The target is the type IV secretion protein Rhs from Acinetobacter baumannii.

Target sequence: MGGDNVYAYAPNPVSWIDPLGLSTTNQIRRDSTKGDKEFSTNRAARREAMRQACIPTSQSYTSSLKFMGNDSSGKPMYIENIKINGSGKQYNDKLQLHPQGHVFKDKNPVEYEKPHYHVVKNGVKQDGHLTYDNGNARSTNKYRGDDHKC

Starting minibinder sequence: QFTIRISESNPLRVMRDLLAGYREQPEGIDSRVLRGVFEDTLDNPDHRDLVLRTLDALAAGDLAAAERIIDAAA

This is the structural model for those sequences.
Amino acid sequence: MGGDNVYAYAPNPVSWIDPLGLSTTNQIRRDSTKGDKEFSTNRAARREAMRQACIPTSQSYTSSLKFMGNDSSGKPMYIENIKINGSGKQYNDKLQLHPQGHVFKDKNPVEYEKPHYHVVKNGVKQDGHLTYDNGNARSTNKYRGDDHKC
Amino acid sequence: QFTIRISESNPLRVMRDLLAGYREQPEGIDSRVLRGVFEDTLDNPDHRDLVLRTLDALAAGDLAAAERIIDAAA
Repeated sequence: MGGDNVYAYAPNPVSWIDPLGLSTTNQIRRDSTKGDKEFSTNRAARREAMRQACIPTSQSYTSSLKFMGNDSSGKPMYIENIKINGSGKQYNDKLQLHPQGHVFKDKNPVEYEKPHYHVVKNGVKQDGHLTYDNGNARSTNKYRGDDHKC
Repeated sequence: QFTIRISESNPLRVMRDLLAGYREQPEGIDSRVLRGVFEDTLDNPDHRDLVLRTLDALAAGDLAAAERIIDAAA
């Protein structure tokens, strides 16, 4: 019978939190760039970044985040380095992480980018944004990226 | 510049790296920035809780609280 929704709370009075750090509610997401891919989690985006950077994703690994200061929009940027646990092989300076995305306040309306990785190939940052949803603590889905030969 | 070495098996190292990073460049320790990364990366709920509590204390500027959490976990 249709009266059994007693476990639903009233609408949450805690207002919608802006996990991307956007400064206004009238912001639009920036148009896609060639190579952009969307993932539901940081882990999924990182694994695709690793695949494109020719870092094994099927082996146990650990990561480290090197804080590199703020980007041009004042948001923290990191280099993420990967060590394969079994072999100890280290892959450095291939993954650039923007965990708060980017805000382009000089646009009207203001534009933003979601949290994302860029792959760095031979010292050159690739334009594609491997984005993920901030604050989502769960996903095991893997996306197939573009065909990429190592 | 500072580095945070993320480890599922050694949360204390992550917590100490966060503290050291805060002391060197506090602007790189922001709960909104790092919480999602740790929530997605650390699967053990006890280790994740320790790391996130340390992160939140540092992001609030409360070094003494972060040090107490680290000391209790040592």

All structures and binding outcomes here come from a prediction model, not from measurement.

## Candidate 1: T3H, I4L

With T3H and I4L in the binder's first strand, predicted affinity decreases. In the starting design, the first incumbent, T3 only grazes target S64, L65 and K66, while I4 forms a backbone hydrogen bond with L65. The candidate cannot be placed reliably. Both original residues are beta-branched, so losing their preference for strands may matter.

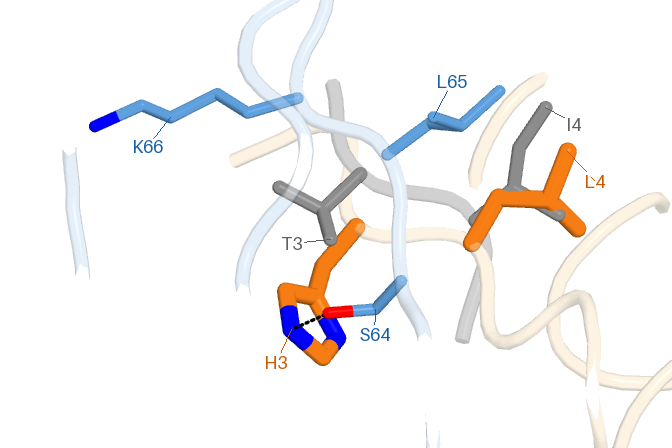
T3H and I4L beside target S64, L65 and K66, with old side chains gray, new ones orange and target residues blue. Throughout, dashed lines are the polar contacts of just the one model drawn; the discussion ignores those that don't recur across predictions.

## Candidate 2: Q1Y, F2Y, V33W, D40V

Q1Y, F2Y, V33W and D40V make the modelled interaction much weaker. The incumbent's Q1 touches target M68, F2 pairs with target F67, and D40 hydrogen-bonds to target N42 and R43. V33, in the binder's second helix, nestles against target P76, Y78, P99 and Q100. Tryptophan may crowd that spot, but no dependable pose remains to show it.

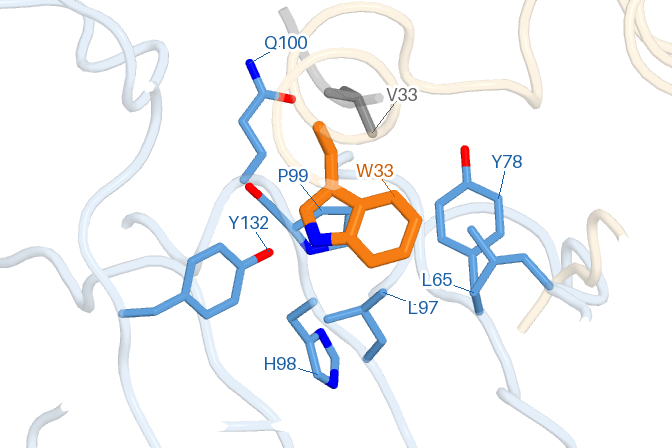
V33W overlaid on the incumbent's pose, near target Y78, L97 and P99.

## Candidate 3: Q1L, E27V, V33M, E39M

Predicted affinity decreases sharply with Q1L, E27V, V33M and E39M. The incumbent's E27, in a loop, rests against target F67, and E39 just reaches target G135. Swapping polar side chains for hydrophobic ones could add burial, yet the model finds no convincing complex.

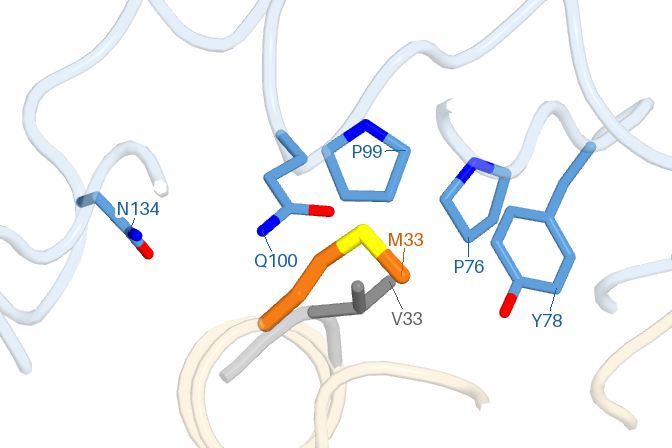
V33M overlaid on the incumbent's pose, near target P76, Y78 and P99.

## Candidate 4: T3F, Q25L

T3F and Q25L leave the modelled interaction far weaker. Phenylalanine replaces a marginal strand contact, and leucine replaces a loop glutamine lying against target F67. Leucine seems a reasonable partner for that ring, but the placement becomes uncertain, and the old contacts do not explain why.

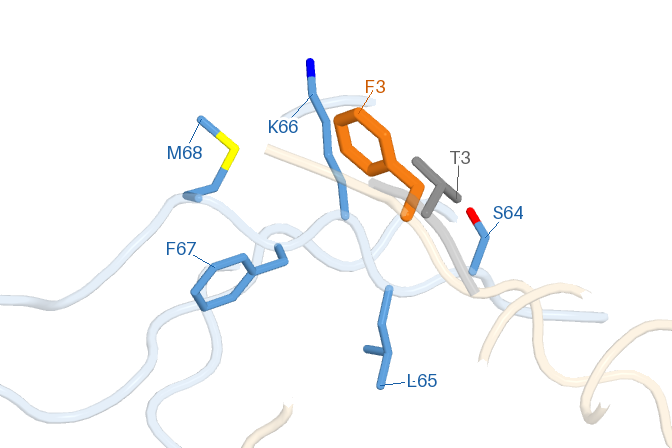
T3F overlaid on the incumbent's pose, along target S64 to M68.

## Candidate 5: T3A, V33H

Under T3A and V33H, predicted affinity decreases. Alanine is a poorer strand former than threonine, and histidine brings a polar ring to valine's largely nonpolar contact with target P76, Y78 and P99. Either could account for the unresolved pose.

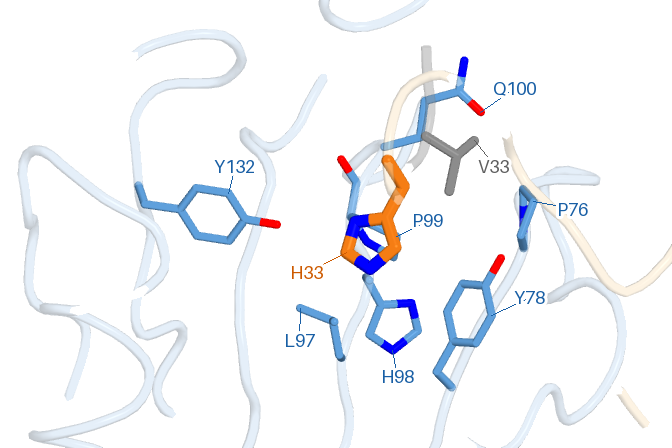
V33H overlaid on the incumbent's pose, near target Y78, P99 and Q100.

## Candidate 6: Q1Y, D40T

The modelled interaction gets much weaker with Q1Y and D40T. Threonine can still hydrogen-bond, but it lacks the negative charge that binder D40 holds near target R43. That may contribute to the loss of a defined pose, as may the change beside target M68.

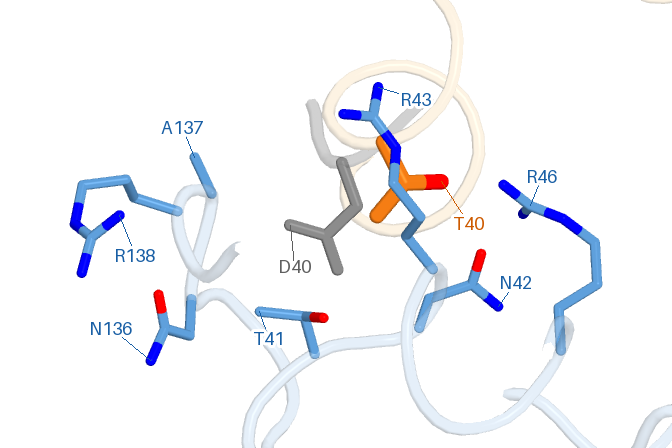
D40T overlaid on the incumbent's pose, near target N42, R43 and R46.

## Candidate 7: E27V, V37E

E27V with V37E brings a large decrease in predicted affinity. The incumbent's V37 lightly contacts target N42, L65, L97 and Y132, a mostly hydrophobic set. Burying a charge there is probably costly, though the candidate has no trustworthy pose to check.

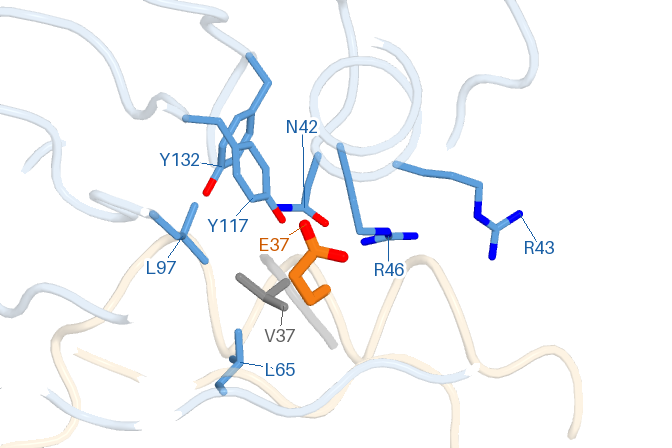
V37E overlaid on the incumbent's pose, near target R46, L65 and L97.

## Candidate 8: Q1Y, E27M, E39L, T41Y

Combining Q1Y, E27M, E39L and T41Y makes the modelled interaction far weaker. Binder T41 hydrogen-bonds to target R46 and, through its backbone, to R43. Tyrosine would hold its hydroxyl much farther out, but the binding mode is too uncertain to blame any one replacement.

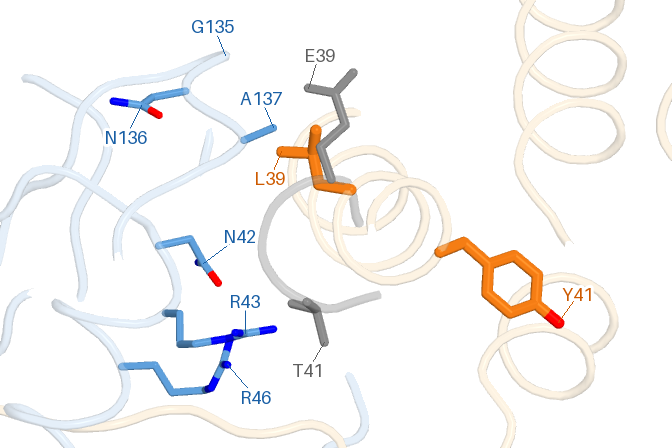
T41Y and E39L overlaid on the incumbent's pose, near target R43, R46 and G135.

## Candidate 9: F2S, T3E, E27L, L34I

Predicted affinity decreases steeply after F2S, T3E, E27L and L34I. Serine removes the ring that binder F2 lays against target F67, and isoleucine reshapes L34's contact with target Y78. The model no longer settles on a complex, perhaps partly because the strand loses its aromatic support.

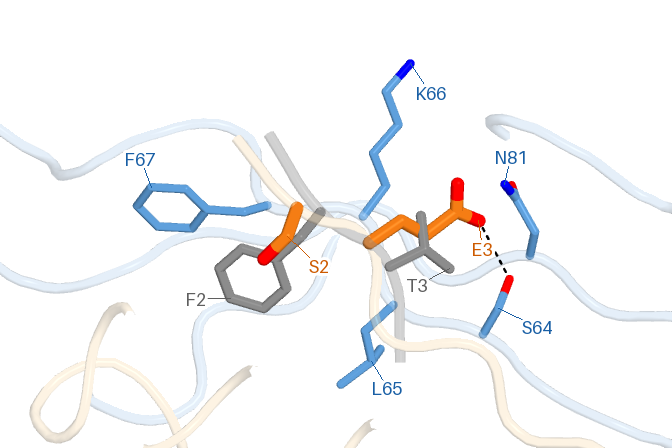
F2S and T3E beside target S64 to F67.

## Candidate 10: Q25D, E27G, V37I, F38I

With Q25D, E27G, V37I and F38I, the modelled interaction gets much stronger. The binder adopts a different pose. D25 now only skims target F67, while G27 trades the F67 contact for a backbone hydrogen bond to target Q100. I37 leans against target R46 and E80, and position 38 has no consistent target contact before or after.

Glycine may free the loop while the larger I37 reseats the helix, though their contributions cannot be separated. This candidate becomes the incumbent.

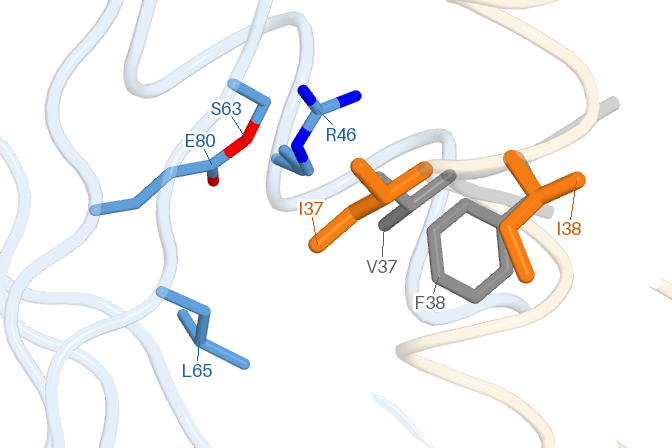
V37I and F38I near target R46, L65 and E80, with the old binder overlaid on the new pose.

## Candidate 11: I6M, I29A, R32V, D40L

I6M, I29A, R32V and D40L greatly decrease predicted affinity. In the incumbent, I6 pairs with target S63, I29 covers target L65 and Y78, and R32 meets target N42 and N134. D40 now forms salt bridges with target R43 and R46, which leucine cannot make. Losing these and I29's bulk plausibly explains why no clear pose emerges.

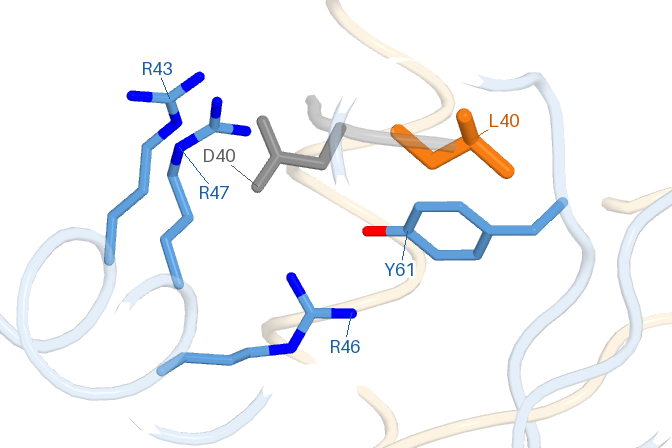
D40L overlaid on the incumbent's pose, near target R43, R46 and Y61.

## Candidate 12: T41V, L42I

Predicted affinity increases with T41V and L42I. Binder V41 keeps threonine's contact with target Y61, offering a methyl in place of the hydroxyl, which probably suits the ring better. Position 42 still has no lasting target contact. Binder D40 also comes against Y61, and D25 gains a hydrogen bond to target Y78. Both replacements enter the incumbent.

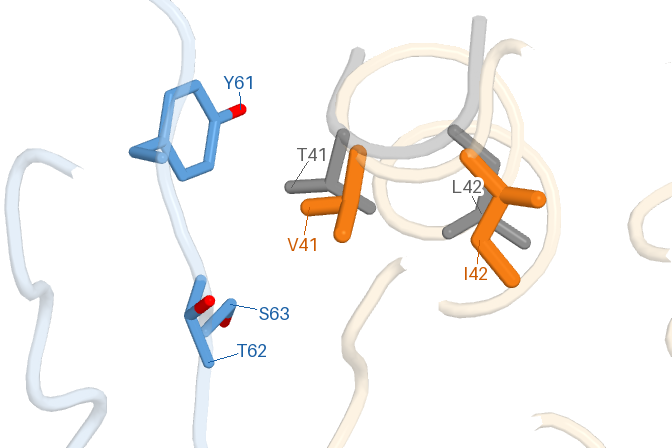
T41V and L42I beside target Y61, T62 and S63.

## Candidate 13: F2W, I37L

F2W and I37L make the modelled interaction much weaker. Binder W2 retains the backbone bond to target F67 and the contact with Y78, but no longer rests against F67. L37 keeps target R46 and L65 and adds S63. Some contacts appear elsewhere, while binder D25 and I29 both lose Y78. The fit may depend on side-chain shape more than on added contacts.

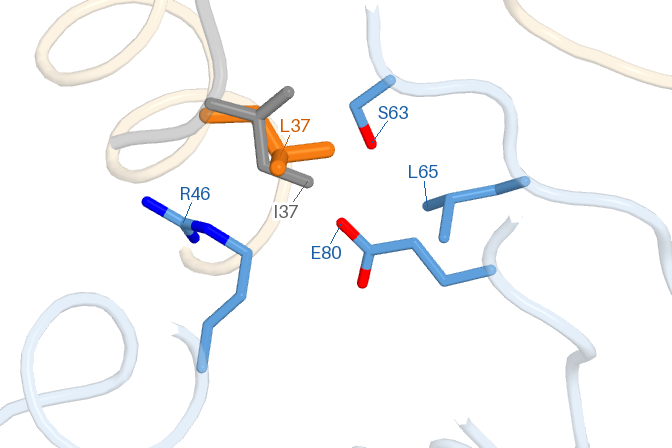
I37L among target R46, S63, L65 and E80.

## Candidate 14: Q1M, L34V, D40G, V41A

A large decrease in predicted affinity follows Q1M, L34V, D40G and V41A. The pose changes: binder residue 1 moves from target F67 to S64 and K66, and V34 loses leucine's faint contact with target L65. A41 still touches target Y61. G40 makes only a backbone hydrogen bond to target R43, giving up both salt bridges and its hold on Y61, likely a substantial cost.

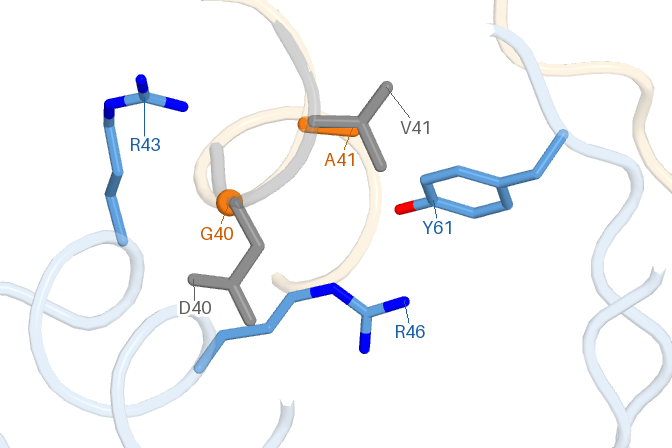
D40G and V41A near target R43, R46 and Y61, with the old binder overlaid on the new pose.

## Candidate 15: D30Y, E39Q

The modelled interaction gets far weaker with D30Y and E39Q. The incumbent's D30 only brushes target P99 and N134, and E39 has no regular partner. These sparse contacts do not explain why the candidate cannot be positioned with confidence.

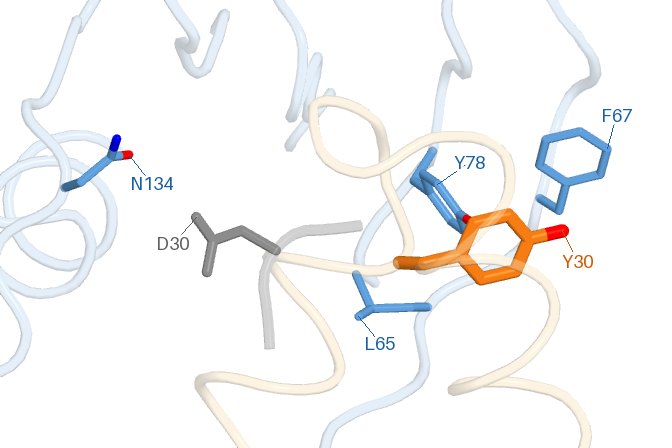
D30Y overlaid on the incumbent's pose, near target F67, Y78 and N134.

## Candidate 16: V33L, G36N

With V33L and G36N, predicted affinity increases. The pose shifts, and binder position 33 moves from target N42 and Y132 to Y78, L97 and P99, a nonpolar patch well suited to leucine. N36 takes up contact with N42, where glycine had none. Target Y78 loses binder F2 and D25 but gains a backbone hydrogen bond from G28.

Larger residues at 33 accompanied losses in the starting design, so the benefit may depend on leucine's shape, the newer pose or N36. This candidate is the new incumbent.

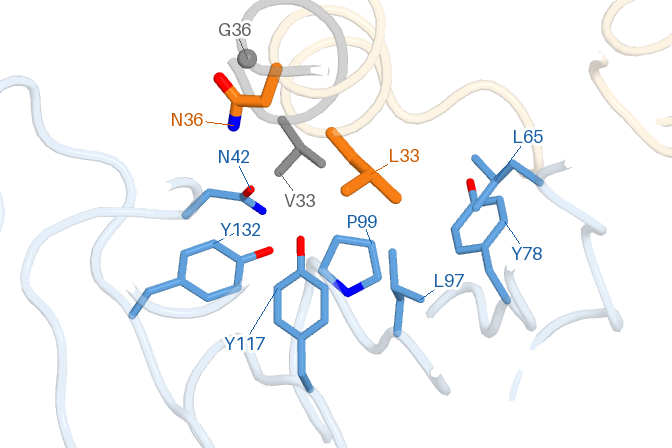
V33L and G36N near target N42, Y78, L97 and P99.

## Candidate 17: I6V, V41E

I6V and V41E leave the modelled interaction much weaker. Valine should still allow binder residue 6 its backbone bond to target S63, so the charge introduced against target Y61 is the likelier problem. Without a credible pose, that remains an inference.

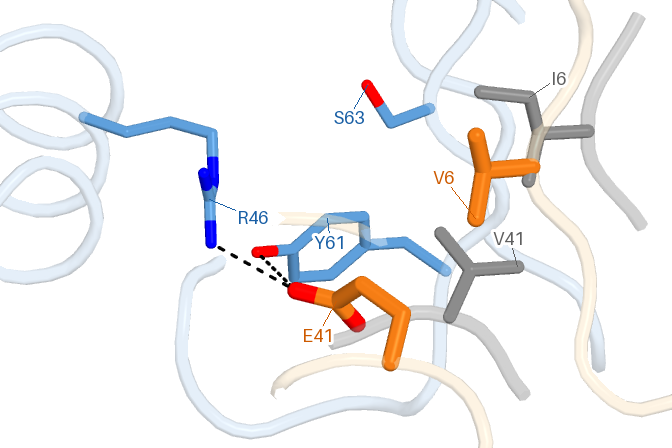
V41E and I6V near target R46, Y61 and S63.

## Candidate 18: D30F, I37T

Predicted affinity decreases with D30F and I37T. The incumbent's D30 now hydrogen-bonds to target Y78 and Q100 and touches P99, whereas F30 merely contacts Q100. T37 keeps target R46 and L65 and adds a hydrogen bond to R46, but binder L34 loses L65 and D40 exchanges contact with target Y61 for R43. The new bond apparently does not offset these losses.

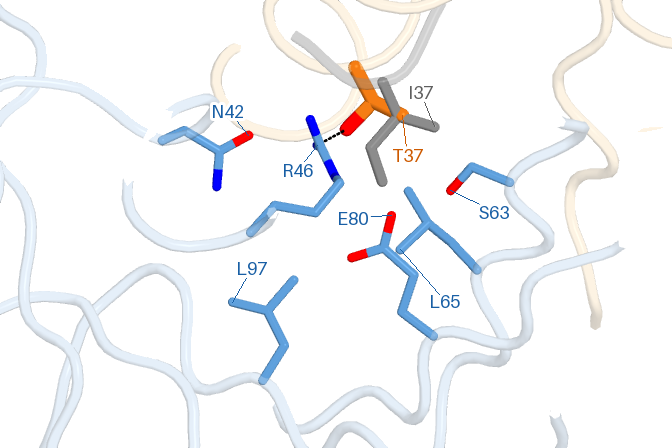
I37T among target R46, S63, L65 and E80.

## The final design

Candidate 16 is the best overall, carrying Q25D, E27G, V33L, G36N, V37I, F38I, T41V and L42I. Its modelled interaction is much stronger than the starting design's, and its interface is predicted with confidence.

Final sequence: QFTIRISESNPLRVMRDLLAGYREDPGGIDSRLLRNIIEDVIDNPDHRDLVLRTLDALAAGDLAAAERIIDAAA

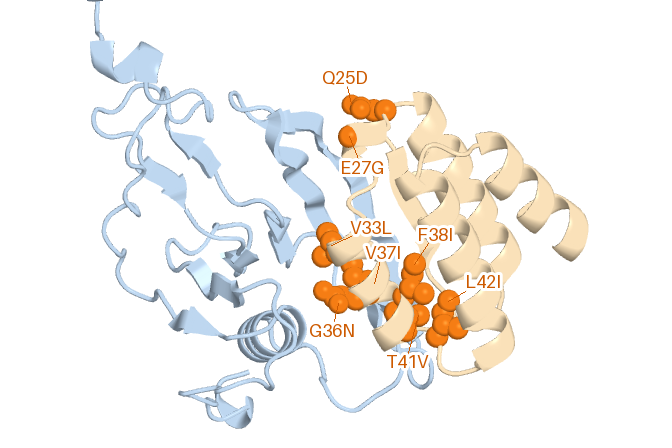
The final complex, with the target pale blue, the binder pale orange and side chains changed from the start as orange spheres.

## What the target wants

Every candidate changes several residues, so these preferences are inferred. The predictions favor a binder strand whose F2, I4 and I6 pair through the backbone with target F67, L65 and S63, with phenylalanine against F67. In the loop, they favor a flexible G27, with G28 and a small, polar D30 hydrogen-bonding to target Y78, and D30 also to Q100.

Along the helix, they favor medium aliphatic side chains: L33 against target Y78, L97 and P99, L34 and I37 against L65, and V41 against Y61. Polar residues complete this face, with N36 beside target N42 and an acidic D40 engaging R46 and Y61.

The predictions argue against disturbing the strand, removing the charge at binder position 40, placing acids at 37 or 41, or introducing aromatic rings at 30 or 33. Added hydrophobicity alone is a poor guide, and even leucine for isoleucine at 37 accompanies a large predicted loss.